# Reading a nanobody's grip on an acyl carrier protein

What does this target ask of a binder? It is a bacterial acyl carrier protein, a small helical protein that carries growing fatty acyl chains on an arm attached to a serine. The site mixes greasy side chains with acidic ones, so a binder must cover the first without stranding charge, and answer the second with suitable partners. The binder is a nanobody, touching the target mainly through its loops CDR2 and CDR3. All structures and effects here are computed by a prediction model; no experiment has confirmed them.

Target sequence: MTVLNETTIRSALRAFIMESFLFGNTEQAFDDSDSFMENGIVDSTGILELISFIEEQYNIQIDDEELIPENLDSINNLVSFIARKTAKMG

Starting nanobody, the first template: QVQLVESGGGLVQPGGSLRLSCAASGITFSKYTMGWYRQAPGKQRELVARSPRRLGPIYADSVKGRFTISRDNDKSTVYLQMNSLKPEDTAVYYCNIMEFNPTGFTIPESWGQGTQVTVSS

Backbone model:
């Protein structure tokens, strides 16, 4: 039982996105594959908040060259990225 | 080149209403996320409302139930209807447009010049 379980990671990310960027608007539906940027879920400040949340929650450091949509721009991208970053730590 | 022109600001009494407009040019309006932000003196600019391309409107907690964002794609215009205005709503209101950056995890934004809203007896 670890924080790194994929189901637990998805739940935490969904909760964070809902509260921080959708302001608890439960009528907003988004899929784990939906682009945060293309769908207007985050603004430029929100990107910084998202990065900070992930670094603190999972004890990782996101390097400048890792700040790309393929790593960060959806729940699915984030889950895969976190798994890769935490596997290297272990 | 994107250009955004806000209008509709002014002085209003507490409890009153205003409707802000933001006319956009130089873009295919329906493809973009549009938003309203505000900045009071000495404070950071904050989100008021956002009209995402594919999601329903998003509102800051402080304005939910009082403000409504809408868009008219035929007129390339986004609106902010502000009802039940309070003194703490006093700020410069900015229209913005957010673009997708396919090569980096950043959001290029374009801003209008702002329109002043003052809520005062």
């Amino acid at each position: 039982m670890t924080v790194l379980n994929e189901t637990t990671i998805r739940s935490a990310l969904r909760a964070f996105i809902m509260e921080s960027f959708l302001f608890g608007n439960t009528e907003q539906a988004f899929d784990d594959s939906d682009s945060f940027m293309e769908n207007g879920i985050v603004d430029s400040t929100g990107i910084l908040e998202l990065i900070s949340f992930i670094e603190e929650q999972y004890n990782i450091q996101i390097d400048d060259e890792e700040l790309i949509p393929e790593n960060l721009d959806s729940i699915n991208n984030l889950v895969s990225f976190i798994a890769r970053k935490t596997a290297k730590m272990g | 080149q994107v250009q955004l022109v806000e209008s509709g600001g002014g002085l209003v009494q507490p409890g009153g209403s205003l409707r802000l407009s933001c006319a956009a040019s130089g873009i295919t309006f329906s493809k973009y996320t549009m938003g309203w932000y505000r900045q009071a003196p000495g404070k950071q600019r904050e989100l008021v409302a956002r009209s995402p391309r594919r999601l329903g409107p998003i509102y800051a907690d402080s304005v939910k139930g009082r403000f409504t964002i809408s868009r008219d794609n035929d007129k390339s215009t986004v609106y902010l209807q502000m009802n039940s205005l309070k003194p703490e709503d006093t700020a410069v209101y900015y229209c913005n447009i957010m673009e997708f950056n396919p090569t980096g995890f950043t959001i290029p934004e374009s801003w209008g010049q702002g329109t002043q809203v003052t809520v005062s007896s």

Residues are numbered sequentially along each chain.

## G56L, F100G and I107Y

What happens when CDR2 takes G56L while CDR3 takes F100G and I107Y? Predicted affinity decreases, and the template stays. In it, Gly56 makes a backbone hydrogen bond to target Gln28, Phe100 covers Met37 and Glu38, and Ile107 sits against Met37, Val42, Asp43 and Ile47. The variant has no reliable modelled pose, so its new contacts are unknown. One likely factor is that glycine at 100 has no side chain to cover Met37.

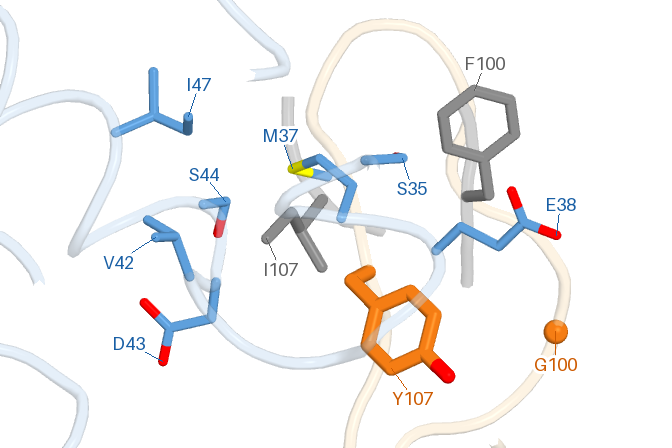
I107Y and F100G beside target residues including Met37, Glu38, Val42, Asp43 and Ile47, with old side chains gray, new ones orange and the target blue. The close-ups each come from a single predicted structure, whose polar contacts are dashed; the discussion ignores those that don't recur across predictions.

## Y59V, N101S and F105T

Can the nanobody accept Y59V in CDR2 with N101S and F105T in CDR3? Predicted affinity decreases, so the template is kept. Tyr59 and Asn101 make only slight contacts, but Phe105 fills a greasy pocket formed by target Met37, Ile47, Leu50, Ile68 and Leu72. The variant's pose is uncertain. Threonine is smaller and more polar than phenylalanine, which probably suits that pocket poorly.

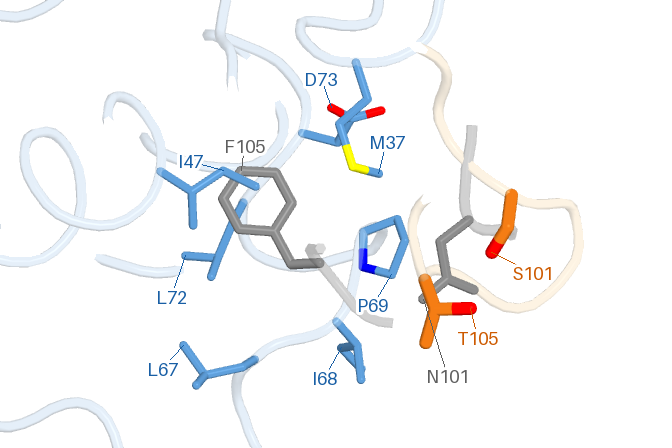
F105T and N101S, laid onto the earlier design's pose, near target Met37, Ile47, Ile68, Pro69 and Leu72.

## I58L, N101D and T103S

How does the interface respond to I58L in CDR2 plus N101D and T103S in CDR3? Predicted affinity is essentially unchanged, and the template remains. Ile58 rests on target Leu22 and Phe23; Leu58 keeps both and reaches Asn25 and Gln28. Positions 101 and 103 touch little before or after, while Phe105 loses its contact with Leu50. Leucine and isoleucine are similar in size and greasiness, which may be why the exchange is tolerated here.

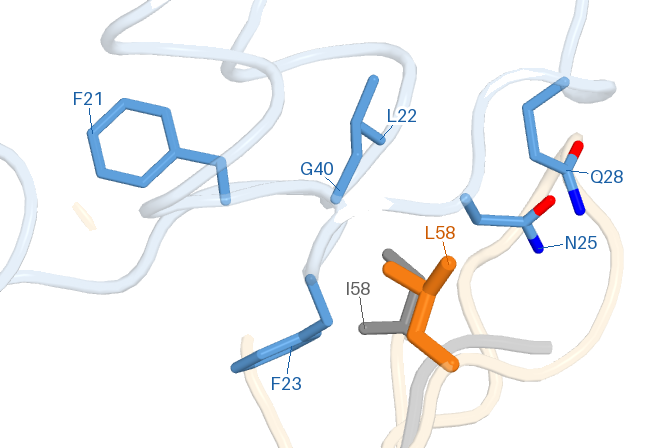
I58L near target Leu22, Phe23, Asn25 and Gln28.

## I58L and N101L

What if I58L is paired instead with N101L? Predicted affinity decreases, and the template does not change. Asn101 lightly touches target Met37 and Pro69, and the variant's pose is too uncertain to show what Leu101 does. Since I58L also appears in the preceding variant without a loss, N101L is the likelier burden, though the contacts cannot confirm it.

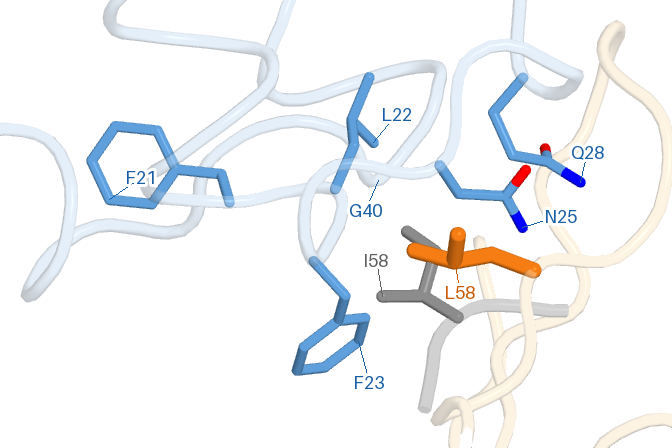
I58L in the pairing with N101L, near target Leu22, Phe23, Asn25 and Gln28.

## P57T and I58K

Do P57T and I58K, neighbors in CDR2, suit the target? Predicted affinity decreases; the template stands. Pro57 offers a backbone hydrogen bond to target Gln28, and Ile58 covers Leu22 and Phe23. No dependable pose emerges for the variant. Lysine probably pays a price for placing a positive charge against that greasy pair, although P57T may contribute too.

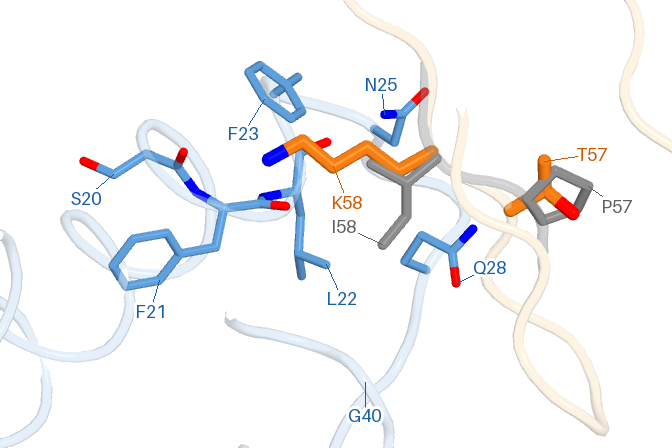
I58K and P57T, laid onto the earlier design's pose, near target Leu22, Phe23, Asn25 and Gln28.

## T33A and G104V

What do T33A in CDR1 and G104V in CDR3 do together? Predicted affinity increases, and this variant becomes the new template. Ala33 still rests on target Gly40, as Thr33 does, and Val104 touches Met37 and Pro69 only lightly. Elsewhere, Arg50 and Pro52 now contact Ile41, and Arg53 gains a backbone-to-backbone hydrogen bond with Asn39, while Leu55 loses its firm contact with Ile41. A small, nonpolar alanine may suit Gly40, but the two replacements are not separated.

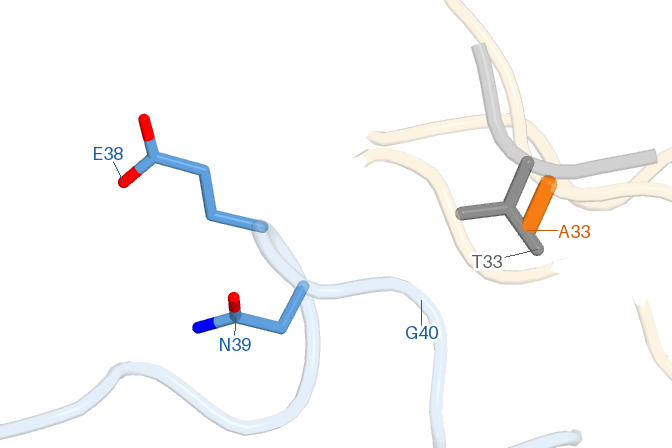
T33A near target Glu38, Asn39 and Gly40.

## R50L and I107L

Can leucine stand in at both positions, as R50L in CDR2 and I107L in CDR3? Predicted affinity decreases sharply, and the template is retained. Arg50 forms a salt bridge with target Asp43 and its side chain hydrogen-bonds to the backbone of Ile41; Ile107 covers Met37, Val42, Asp43 and Ile47. The variant's pose is unreliable. Leucine cannot answer Asp43's negative charge, a plausible part of the loss.

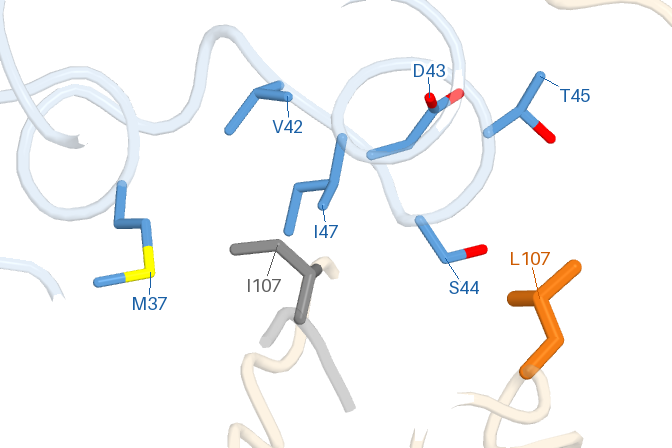
I107L, laid onto the earlier design's pose, near target Met37, Val42, Asp43 and Ile47.

## L55I, F100Y and T106W

How does the template take L55I in CDR2 with F100Y and T106W in CDR3? Predicted affinity increases, and all three replacements carry forward into a new template. Ile55 sits firmly against target Ile41, and Tyr100 keeps Phe100's contacts with Met37 and Glu38. The largest change is at 106: threonine only grazes Met37 and Ile47, whereas tryptophan covers Ser44, Ile47 and Leu48. That broad aromatic surface probably helps, though no variant isolates it.

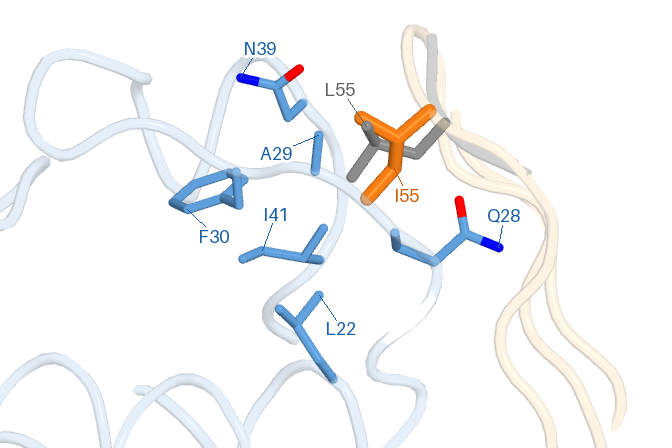
L55I near target Leu22, Gln28, Asn39 and Ile41.

## Y100F and W106P

What follows from Y100F and W106P, both in CDR3? Predicted affinity decreases sharply, leaving the template in place. Tyr100 contacts target Met37 and Glu38, while Trp106 covers Ser44, Ile47 and Leu48. The variant cannot be placed with confidence. Proline offers much less surface than tryptophan, so lost coverage at 106 is a reasonable suspect.

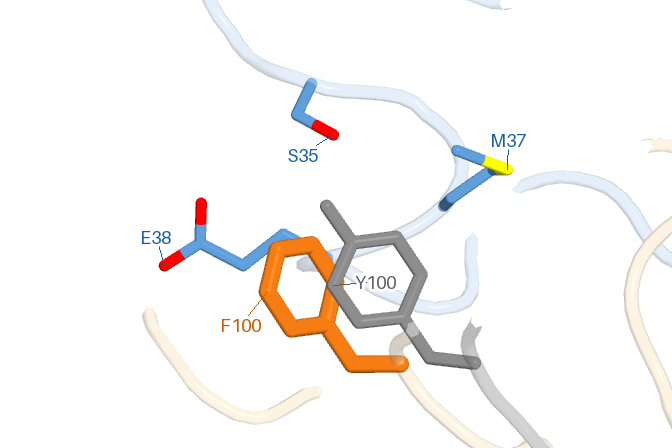
Y100F near target Ser35, Met37 and Glu38.

## R54L and Y100R

Can the positive charge move from CDR2 to CDR3 through R54L and Y100R? Predicted affinity decreases sharply, and the template stays. Arg54 has a salt bridge with target Glu38; Leu54 instead contacts Asn39. Arg100 gains its own salt bridge with Glu38 and still covers Met37. Phe105 gains Phe36 and a backbone hydrogen bond with Leu67 but loses Pro69, Ile107 loses Asp43, and Lys64 loses its hydrogen bond to Phe23's backbone. This mixture of gains and losses does not explain so large a drop.

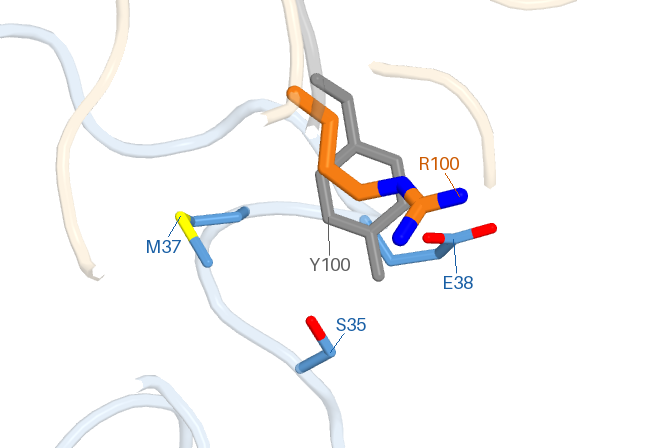
Y100R near target Ser35, Met37 and Glu38.

## I55L and W106L

Is leucine a workable choice in both loops, as I55L and W106L? Predicted affinity decreases sharply, so the template is unchanged. Ile55 contacts target Ile41, and Trp106 spans Ser44, Ile47 and Leu48. The variant yields no trustworthy pose. Leucine is greasy but smaller than tryptophan and not aromatic, which may leave the surface near Ile47 less well covered.

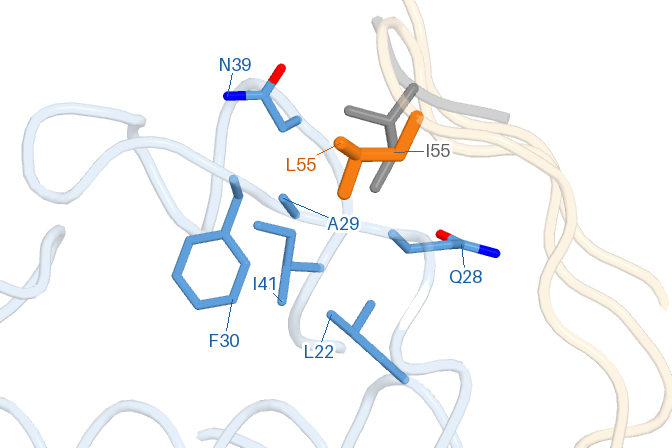
I55L near target Leu22, Gln28, Asn39 and Ile41.

## R54L, V104I and I107F

How do R54L in CDR2 and V104I with I107F in CDR3 fare? Predicted affinity decreases sharply; the template holds. Arg54 pairs with target Glu38, Val104 brushes Met37 and Pro69, and Ile107 sits among Met37, Val42, Asp43 and Ile47. The variant's contacts cannot be modelled reliably. The bulkier phenylalanine may fit poorly at 107, but three simultaneous replacements leave the cause open.

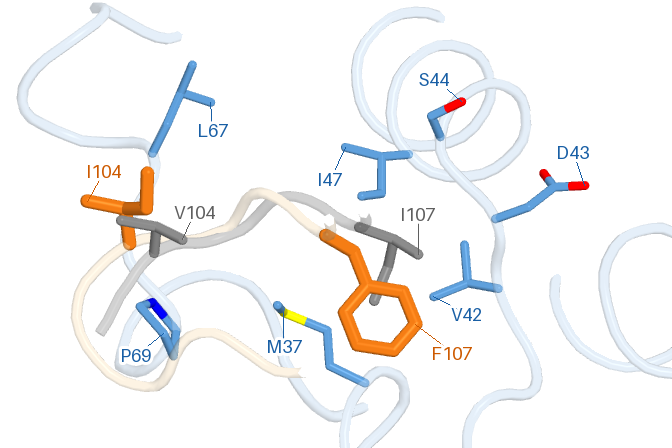
I107F and V104I near target Met37, Val42, Asp43, Ile47 and Pro69.

## I58D and F105Y

What is the effect of adding polar groups through I58D in CDR2 and F105Y in CDR3? Predicted affinity decreases sharply, and the template remains. Ile58 lies on target Leu22, Phe23 and Ile41, while Phe105 fills the pocket around Met37, Ile47, Leu50, Ile68 and Leu72. The new pose is unresolved. Aspartate's charge is probably unwelcome in greasy surroundings, and tyrosine's added hydroxyl may be as well.

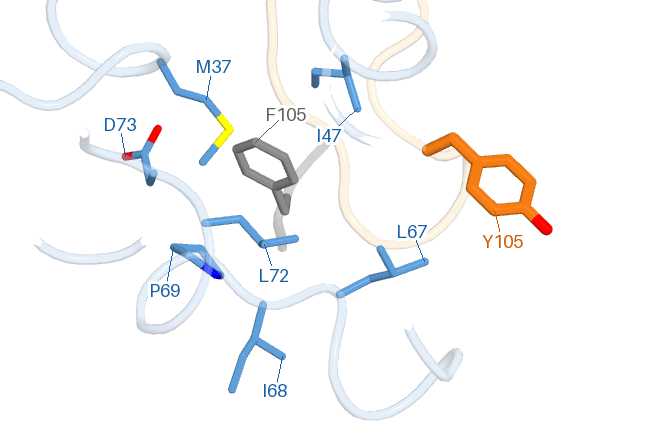
F105Y, laid onto the earlier design's pose, near target Met37, Ile47, Ile68, Pro69 and Leu72.

## Y100F, T103S and E109D

Do three modest CDR3 replacements, Y100F, T103S and E109D, preserve the interface? Predicted affinity decreases sharply, and none is carried forward. Tyr100 covers target Met37 and Glu38, Thr103 only grazes Pro69, and Glu109 hydrogen-bonds to both the side chain and backbone of Ser44 despite lying near the like-charged Asp43. The variant has no clear pose. Aspartate is shorter than glutamate and may hold Ser44 less fully.

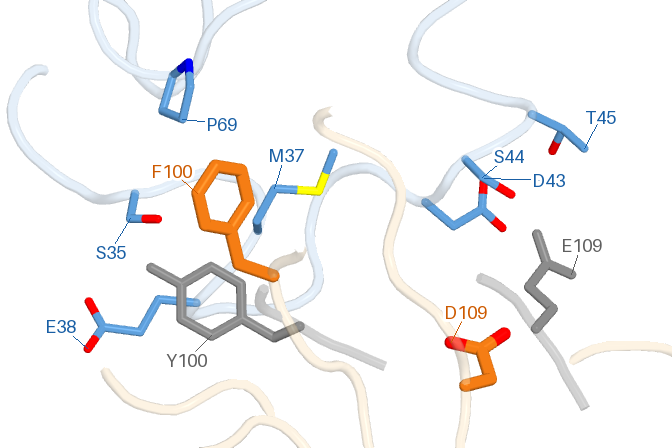
Y100F and E109D near target Met37, Glu38, Asp43 and Ser44.

## F29I and P108S

Can replacements away from the contact surface matter, with F29I in CDR1 and P108S in CDR3? Predicted affinity increases strongly, and both enter a new template. Neither position steadily touches the target before or after. Elsewhere, Phe105 gains contact with target Phe36 and a backbone-to-backbone hydrogen bond with Leu67, while Pro52 loses Ile41. Any benefit is presumably indirect, and these contacts only partly account for its size.

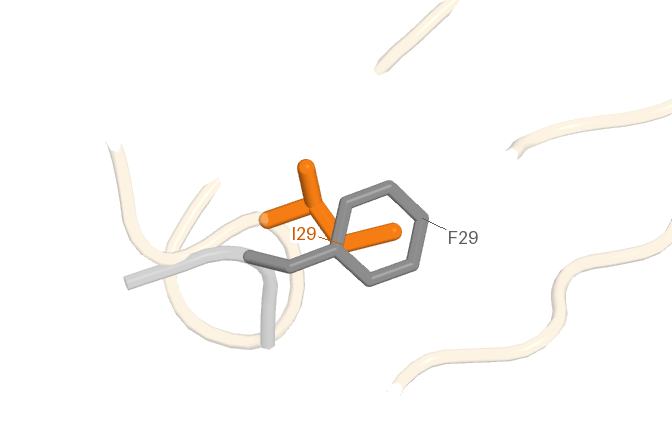
F29I, with no target residue close enough to be drawn.

## I55L, V104R and E109D

What happens with I55L in CDR2 and V104R plus E109D in CDR3? Predicted affinity decreases sharply, and the template is kept. Arg104 gains a salt bridge with target Asp64, and Leu55 trades Gln28 for Asn39 while keeping Ile41. Asp109 retains the hydrogen bond to Ser44's side chain but loses the one to its backbone. Arg50 also loses contact with Ile41, and the backbone hydrogen bonds from Arg53 to Asn39 and Tyr59 to Asn25 disappear. The new charge pair apparently does not repay these losses.

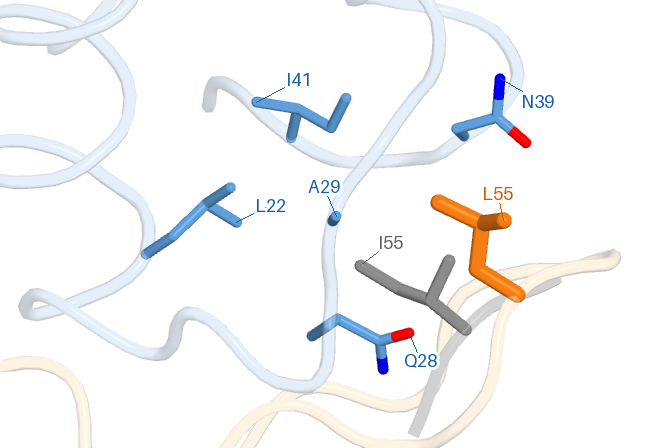
I55L near target Leu22, Gln28, Asn39 and Ile41.

## A33S and N101S

Does a small polar side chain work in both places, as A33S in CDR1 and N101S in CDR3? Predicted affinity decreases sharply, so the template stays. Ser33 keeps contact with target Gly40 and even hydrogen-bonds to its backbone, while position 101 still only brushes Met37. Yet Arg50 loses its hydrogen bond and packing at Ile41, and Phe105 loses Pro69; Pro52 and Met98 gain some contacts. The weakened hold of Arg50 may outweigh the new hydrogen bond.

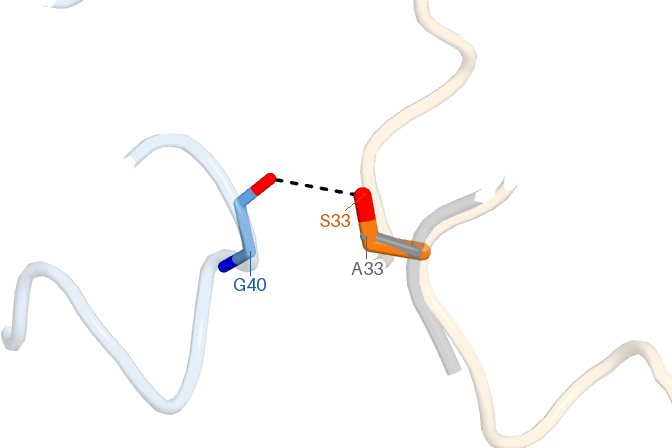
A33S near target Gly40.

## R54K and E99R

Can R54K in CDR2 be combined with E99R in CDR3? Predicted affinity is about the same, and the template is not replaced. Arg54 contacts target Glu38 and Asn39 and forms a salt bridge with Glu38; Lys54 keeps only the contact with Asn39. Position 99 has no steady target contact either way. Lysine keeps the positive charge, which may be enough near this acidic patch even without a modelled salt bridge.

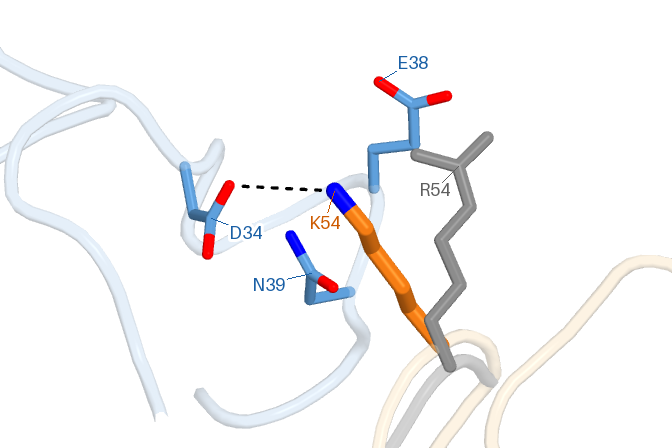
R54K near target Asp34, Glu38 and Asn39.

## The strongest predicted design

Which sequence comes out ahead? It is the template carrying T33A, G104V, L55I, F100Y, T106W, F29I and P108S, with a predicted affinity far above the starting design's.

Best predicted nanobody: QVQLVESGGGLVQPGGSLRLSCAASGITISKYAMGWYRQAPGKQRELVARSPRRIGPIYADSVKGRFTISRDNDKSTVYLQMNSLKPEDTAVYYCNIMEYNPTVFWISESWGQGTQVTVSS

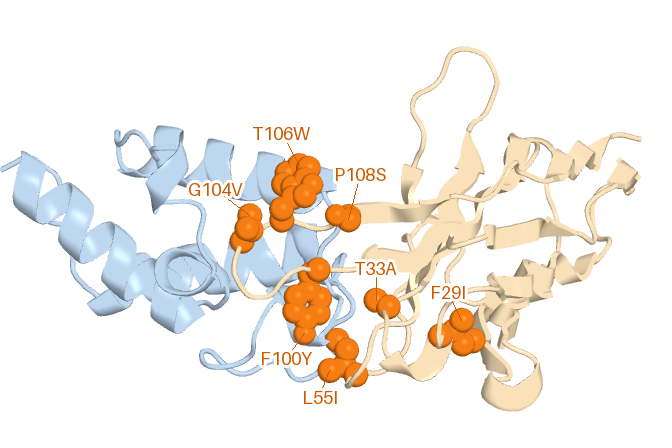
The whole final complex, with the target pale blue, the binder pale orange and the side chains that differ from the start shown as orange spheres.

## What this target wants from a binder

Where does the interface rest? The predictions favor a greasy CDR3 core. Phe105 fills the pocket around target Met37, Ile47, Leu50, Ile68 and Leu72, and both threonine and tyrosine there belong to losing combinations. Ile107 lies alongside, and tyrosine, leucine and phenylalanine all accompany losses. At 106, a broad aromatic looks best: tryptophan arrives with a gain, while proline and leucine come with sharp drops.

Which charges and polar groups help? Arg50 answers Asp43 and reaches Ile41's backbone. At 54, lysine is tolerated in place of arginine, whereas leucine appears only in losing variants. Glutamate at 109 seems preferable to the shorter aspartate beside Ser44. Tyrosine at 100 belongs to the best design, while glycine, arginine and a return to phenylalanine all appear in weaker combinations.

What belongs at the edges? Position 58 favors a greasy side chain facing Leu22 and Phe23; leucine can be tolerated, but lysine and aspartate coincide with losses. Small, nonpolar alanine looks suitable at 33 against Gly40.

What should a designer avoid? The predictions advise against putting charge on the greasy patches, shrinking the aromatic anchors, or assuming that one new salt bridge or hydrogen bond will pay for contacts lost elsewhere. Because the replacements were always made in groups, these are leanings rather than isolated effects, and the gain with F29I and P108S shows that positions away from the target can matter too.